The target is the bacterial Thoeris protein ThsB, a TIR-like domain-containing protein.

Target sequence: MSDSRQNVFVSFDYDNDLQLKEGLIGQSRNDNSPFDVADFSMKEAAPQSKWRKEARGRIERCSVVIVMCGQHTDKASGVSAEITIARELDKPYFLLRGYRKRKCVKPKSAKSTDKMYNWTWNNLELLLAGHR

Starting minibinder: EEEEDEVTITVVPVGATGSIAFFFVEITEGDISIFLYIRLDKKTGKVEIDELGENNPDDDDDEDDDDKKPVKVDPKLIKKAVEKAKKLAAQ

The two are predicted to dock like this:
Amino acid sequence: MSDSRQNVFVSFDYDNDLQLKEGLIGQSRNDNSPFDVADFSMKEAAPQSKWRKEARGRIERCSVVIVMCGQHTDKASGVSAEITIARELDKPYFLLRGYRKRKCVKPKSAKSTDKMYNWTWNNLELLLAGHR
Amino acid sequence: EEEEDEVTITVVPVGATGSIAFFFVEITEGDISIFLYIRLDKKTGKVEIDELGENNPDDDDDEDDDDKKPVKVDPKLIKKAVEKAKKLAAQ
């Protein structure tokens, strides 16, 4: 019962889309939320190998990665690295469109099969349960 | 009659930095809703709003939303949500 909510890592464009991460945190405070935000993207820092090792540790401890897509996500190298790490760790991840009224783009590392889903409660419930 | 004002507005404080308070907001009208992120400057009363996601029961998961118009929400409800955020910040 206490473990019904998934612990998520929120991948987001640190420089442009902080409101998307904050929005998910706010959403997680609903009593019926299927998730808790356990961790999220860090500001990239040198040396890159140290940053990547820390990001890997954070992602490893979460059960799933939610990738929030905004207007500049294709240029967010941190997001692309986090997706690559998720694949290496065999972590499920999915992409959400962050803004209902703005054009959102996928990260550069997304595969052609990675769909960007609309950010809805229903999609969150289905995607977190592993449904496609 | 049955459709009139089946409305909920949920305002959740999510943090503050200096004089600026942050809120996550869900506005539900019938079976649709929108998510907002509100930044309120408590010193000046200035409000900035980002429109985030939306709940639409007929969502088709299309990656391109050009064919799918954003759900419409009465602008007065957004104004009410801002007023609720201001009241919370004044406590």
């Amino acid at each position: 019962m206490s473990d019904s909510r998934q612990n998520v890592f929120v991948s987001f464009d640190y420089d442009n889309d902080l409101q998307l991460k904050e929005g998910l945190i706010g959403q997680s405070r609903n009593d019926n939320s299927p998730f808790d935000v356990a961790d999220f993207s860090m500001k990239e820092a040198a040396p890159q190998s140290k940053w990547r090792k820390e990001a890997r540790g954070r992602i490893e401890r979460c059960s799933v990665v939610i990738v929030m897509c905004g207007q500049h996500t294709d240029k967010a190298s941190g997001v692309s690295a986090e997706i690559t790490i998720a694949r290496e760790l065999d972590k499920p991840y999915f992409l959400l469109r962050g803004y209902r009224k703005r054009k959102c783009v996928k990260p550069k590392s997304a595969k052609s099969t990675d769909k960007m889903y609309n950010w809805t409660w229903n999609n969150l419930e289905l995607l977190l349960a592993g449904h496609r | 009659e049955e459709e009139e004002d089946e409305v909920t507005i949920t305002v959740v404080p999510v943090g503050a930095t200096g004089s600026i308070a942050f809120f996550f907001v869900e506005i539900t009208e019938g079976d649709i809703s929108i998510f907002l992120y509100i930044r309120l400057d408590k010193k000046t009363g200035k409000v900035e709003i980002d429109e985030l996601g939306e709940n639409n029961p007929d969502d088709d998961d299309d990656e391109d939303d050009d064919d799918k118009k954003p759900v419409k929400v009465d602008p007065k409800l957004i104004k009410k949500a801002v007023e609720k955020a201001k009241k919370l910040a004044a406590q």

All structures and effects below are a structural model's predictions, plausible but not verified by measurement.

## Variant 1

Mutating E to N at position 26, D to A at 59 and V to I at 73 is predicted to be neutral. Binder E26, on strand 2, gives up a hydrogen bond to target W121, which therefore looks dispensable. The two loop positions make little or no contact. The starting design remains the running best.

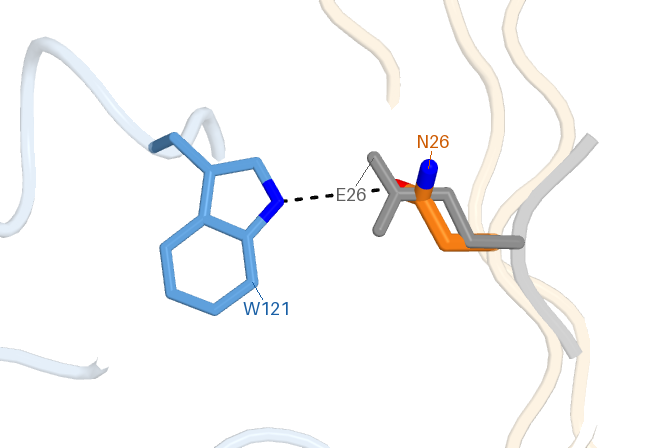
E to N at binder position 26 beside target W121, with the old side chain gray, the new one orange and target residues blue. Throughout, dashed lines are the polar contacts of just the one model drawn; the text counts only contacts that most of the models share.

## Variant 2

With F to M at position 35, D to R at 62 and E to Q at 63, predicted affinity is about unchanged. On strand 3, methionine keeps the phenylalanine's packing on target W119 and trades W121 for Q27. The loop loses a salt bridge to target K106 but gains backbone hydrogen bonds to N118, so losses and gains may cancel.

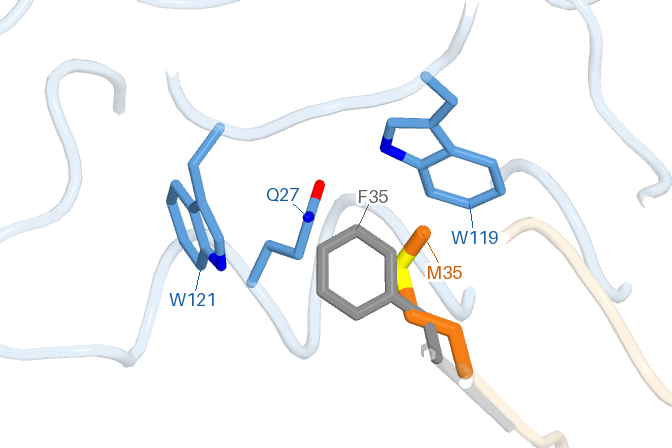
F to M at position 35, with target Q27, W119 and W121.

## Variant 3

E to D at position 26, F to L at 35, N to L at 55 and D to S at 62 give a much poorer predicted binder. Binder D26 still bonds to target W121, and L55 gains packing on T120. L35 packs only on target W119, lacking both the ring's W121 contact and methionine's substitute for it, though that small loss hardly explains the whole drop.

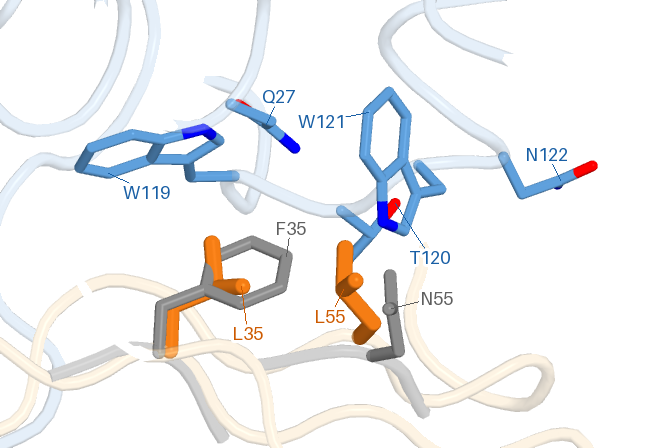
N to L at position 55 and F to L at 35, with target Q27, W119, T120, W121 and N122.

## Variant 4

F to Y at position 24, F to H at 35, L to D at 52 and G to I at 53 come out far behind in the prediction. No reliable pose emerges. Binder L52, on strand 4, normally lies against target Y99 and W119, and putting a charge against these rings is one plausible cause.

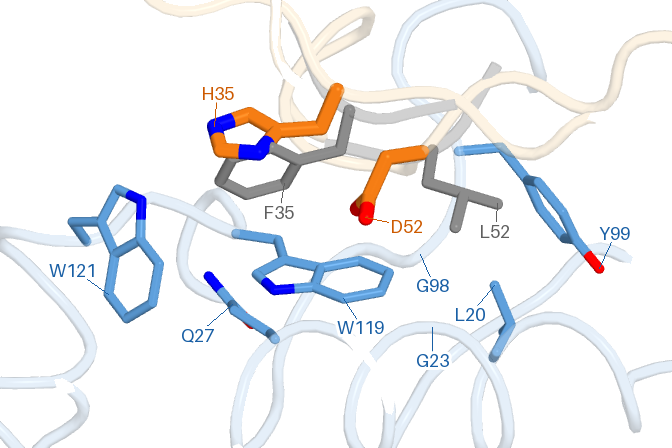
L to D at position 52 and F to H at 35, laid onto the earlier pose near target Y99, W119 and W121.

## Variant 5

Predicted affinity is much lower with V to T at position 14, F to Y at 24, E to V at 51 and E to N at 54. The binder's two glutamates formed salt bridges with a basic target loop, E51 to R100 and K101, and E54 to R100. New hydrogen bonds and a salt bridge from binder D59 apparently cannot replace them. Binder Y24 packs as the phenylalanine did.

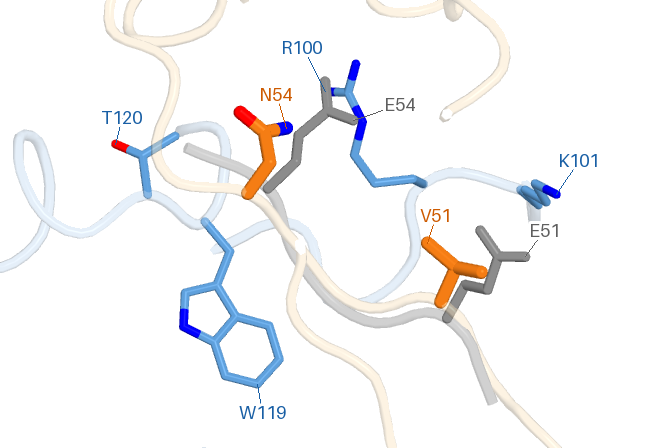
E to V at position 51 and E to N at 54, with target R100, K101, W119 and T120.

## Variant 6

F to S at position 24, E to Y at 51, D to Q at 65 and K to Y at 68 are together predicted to be deleterious. Binder F24 covered G23, G26 and Q27 on a target helix, where the glycines leave room for a ring, and serine scarcely reaches them. Binder Y51 packs on target K101 but cannot form salt bridges. Either loss could contribute.

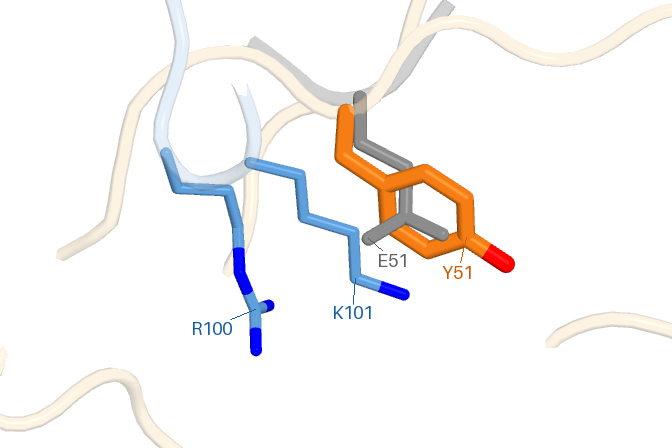
E to Y at position 51, with target R100 and K101.

## Variant 7

Combining F to L at position 35, G to A at 53, N to D at 56 and K to E at 68 is predicted to be strongly deleterious. The model cannot place the binder confidently. Leucine again replaces the ring at 35, and binder G53, close to target G98, R100 and W119, may have no room for a side chain.

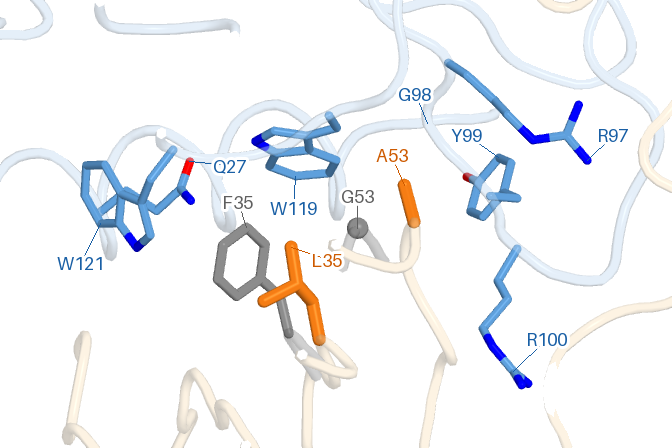
F to L at position 35 and G to A at 53, near target G98, R100, W119 and W121.

## Variant 8

F to T at position 24, L to H at 52 and D to L at 61 leave predicted affinity far lower. Binder T24 loses target Q27. Binder H52 still touches target Y99 and W119, but is more polar than leucine and may suit them less well. Extensive new packing by binder L61, including target Y117 and L126, does not rescue the variant.

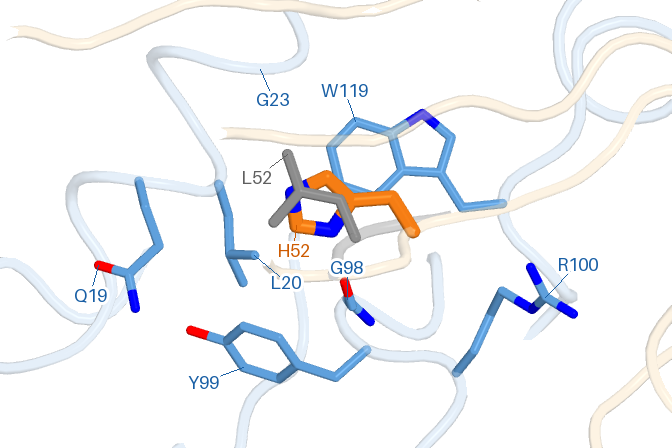
L to H at position 52, near target G98, Y99, R100 and W119.

## Variant 9

The variant with E to T at position 26, F to L at 35, D to E at 50 and E to W at 54 falls far behind in the prediction. Its pose is uncertain. Besides losing the ring at 35, it removes a charge partner for target R100 and lengthens the acid that paired with target R102, so no single cause stands out.

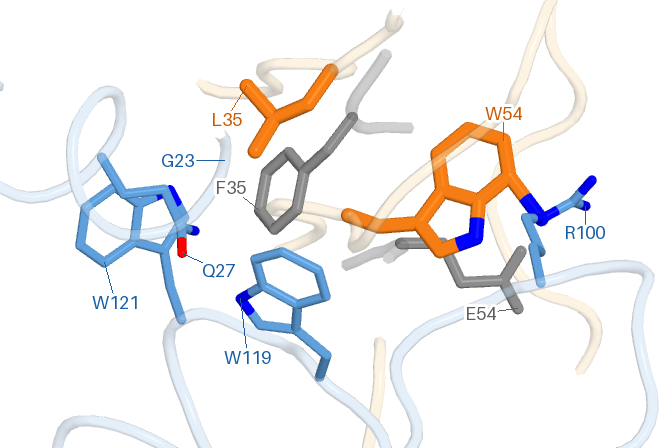
E to W at position 54 and F to L at 35, near target R100, W119 and W121.

## Variant 10

F to H at position 22, E to Q at 54, N to D at 56 and D to P at 60 are predicted to be beneficial. Binder F22 had no stable contact, whereas histidine packs on and hydrogen bonds to target E22, which binder V14 and Y37 also engage more closely. Binder Q54 swaps the salt bridge to target R100 for a hydrogen bond and pairs its backbone with W119, so charge seems optional here. The loop mutations make little contact. All four carry forward as the running best.

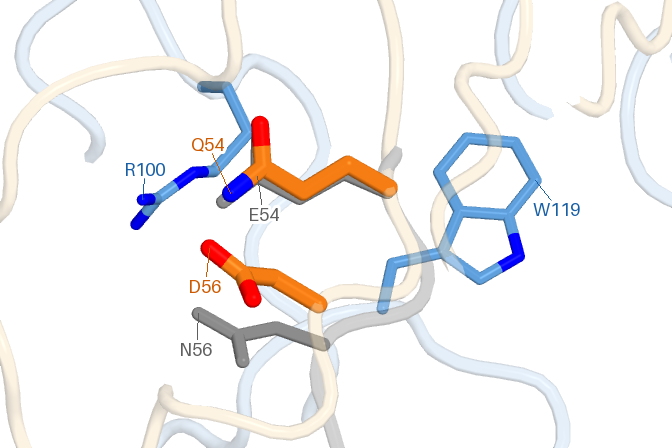
E to Q at position 54 and N to D at 56, with target R100 and W119.

## Variant 11

F to L at position 24, L to A at 52, D to K at 62 and K to R at 69 produce a far poorer predicted binder. No dependable pose is found. Smaller side chains at 24 and 52 would be expected to leave gaps against the target helix and the Y99 and W119 rings, respectively.

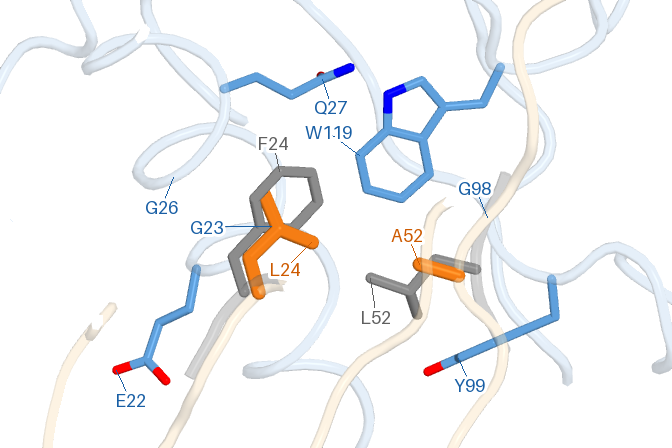
L to A at position 52 and F to L at 24, laid onto the earlier pose near target G23, G26, Y99 and W119.

## Variant 12

For L to I at position 52, G to D at 53 and P to V at 60, predicted affinity drops sharply. The binding mode is unresolved. Isoleucine stays hydrophobic but branches nearer the backbone, and aspartate adds bulk and charge next door. Either might disturb the backbone pairing of binder position 52 with target R100.

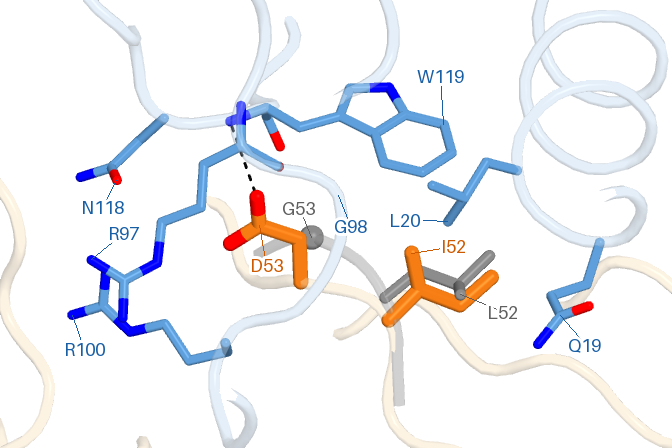
L to I at position 52 and G to D at 53, near target G98, R100 and W119.

## Variant 13

F to Y at position 24, K to S at 68 and P to D at 70 come out ahead in the prediction. Binder Y24 keeps its helix packing and adds a hydrogen bond to target Q27. In the binder loop, D70 turns simple packing on target K101 into salt bridges with R100 and K101, while S68 makes no lasting contact. Tyrosine also appeared in variants 4 and 5, so it is no guarantee alone. These three mutations join the running best.

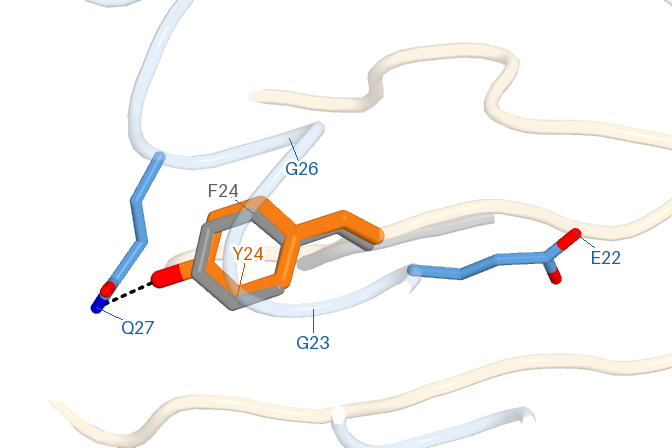
F to Y at position 24, with target E22, G23, G26 and Q27.

## Variant 14

E to Y at position 26, D to E at 62, D to M at 65 and D to S at 70 are predicted to be highly deleterious. There is no trustworthy pose to inspect. Serine removes the new salt bridges and tyrosine might crowd target W121, but neither effect is isolated.

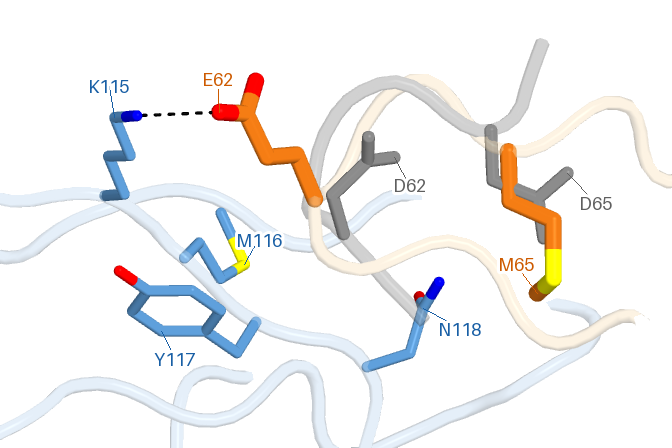
D to M at position 65 and D to E at 62, with target K115, M116, Y117 and N118.

## Variant 15

Predicted affinity falls a long way with V to P at position 14, N to L at 55 and D to E at 65. Binder V14 packed on target E22 and I25, and N55 bonded to the backbone of target W121. Both replacements lose contact, and the binder shifts, breaking its H22 and Y24 hydrogen bonds. Proline may distort strand 1, and leucine has no polar side chain to offer W121.

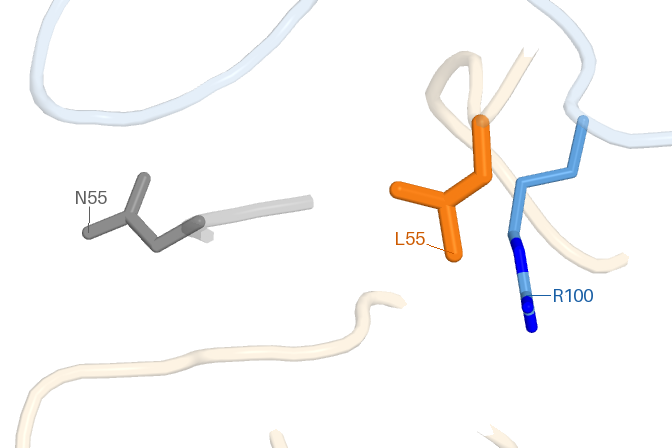
N to L at position 55, with the earlier binder laid onto the new pose and target R100 drawn.

## Variant 16

E to Y at position 63, D to P at 65 and D to Q at 70 finish level with the running best in the prediction. Binder Y63 gains packing on target K115, M116 and Y117, and P65 a backbone bond to R97. Binder Q70 hydrogen bonds to target R100 in place of the salt bridges, suggesting that charge is negotiable here too. The mutations are not kept.

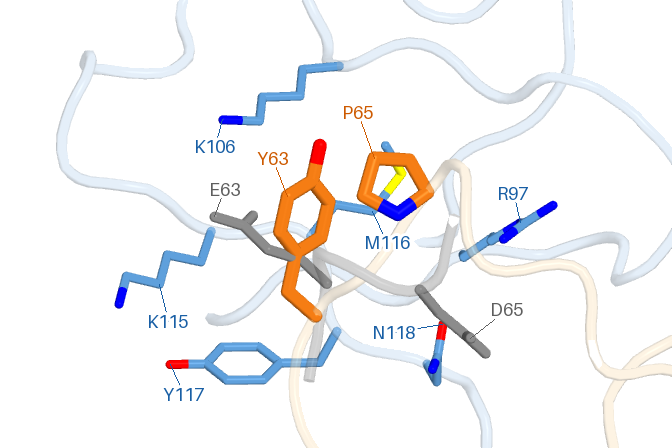
E to Y at position 63 and D to P at 65, near target R97, K115, M116 and Y117.

## Variant 17

H to M at position 22, F to T at 35, Y to E at 37 and R to F at 39 make a much weaker predicted binder. The model settles on no clear pose. The binder H22 and Y37 groups that bonded to target E22 are gone, the new glutamate could repel it, and threonine offers target W119 little surface.

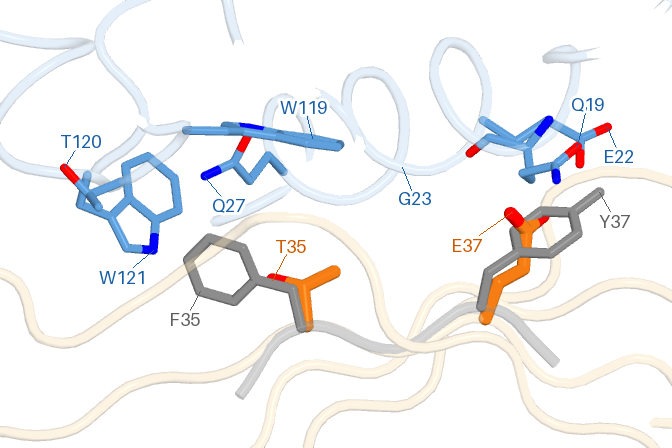
Y to E at position 37 and F to T at 35, near target Q19, E22, W119 and W121.

## Variant 18

F to V at position 35, R to D at 39, E to D at 51 and L to M at 52 land far behind in the prediction. The pose is again unreliable. Valine shrinks a side chain facing target W119, methionine reshapes another, and aspartate may fall short of target R100 and K101.

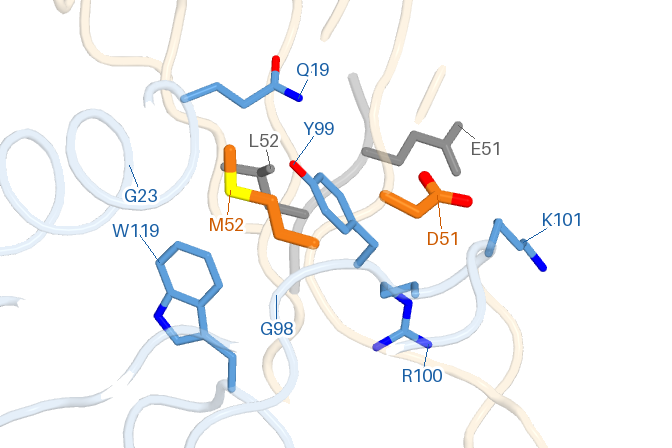
L to M at position 52 and E to D at 51, near target Y99, R100, K101 and W119.

## What the predictions favor

The best design is variant 13, which includes the mutations of variant 10 and is a far better predicted binder than the start.

Final sequence: EEEEDEVTITVVPVGATGSIAHFYVEITEGDISIFLYIRLDKKTGKVEIDELGQNDPDDPDDEDDDDSKDVKVDPKLIKKAVEKAKKLAAQ

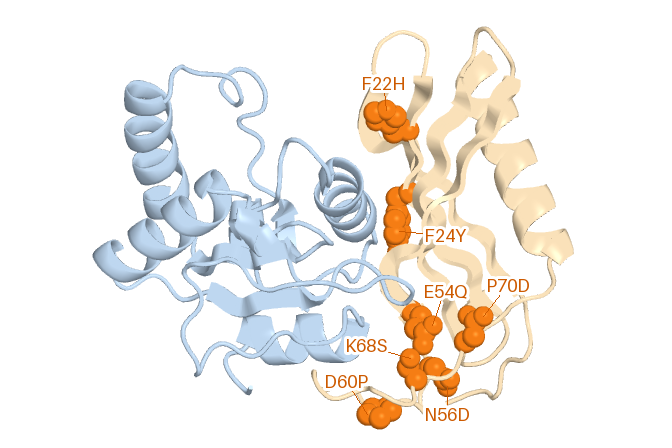
The final complex, with the target pale blue, the binder pale orange and side chains that differ from the start as orange spheres.

Since mutations always came in groups, these preferences are inferences. Against the target's aromatic patch of Y99, W119 and W121, the predictions favor large hydrophobic side chains: L52, and F35 or possibly methionine. Strand 4 also pairs its backbone with target R100 and W119, and every variant that altered binder L52, G53 or N55 fared much worse.

Along the target helix, they favor an aromatic ring at 24 over G23 and G26, with tyrosine able to reach Q27. Binder V14, H22 and Y37 surround target E22 with packing and hydrogen bonds.

The target's R100, K101 and R102 suit acidic partners at binder positions 50, 51 and 70, with glutamate preferred at 51. Glutamine serves at 54 and appears tolerable at 70.

Avoid shrinking the side chains at 24, 35 and 52, adding one at 53, or putting proline at 14. Extra hydrophobic packing from binder loop positions 61 and 63 brought no net predicted gain in the combinations tried.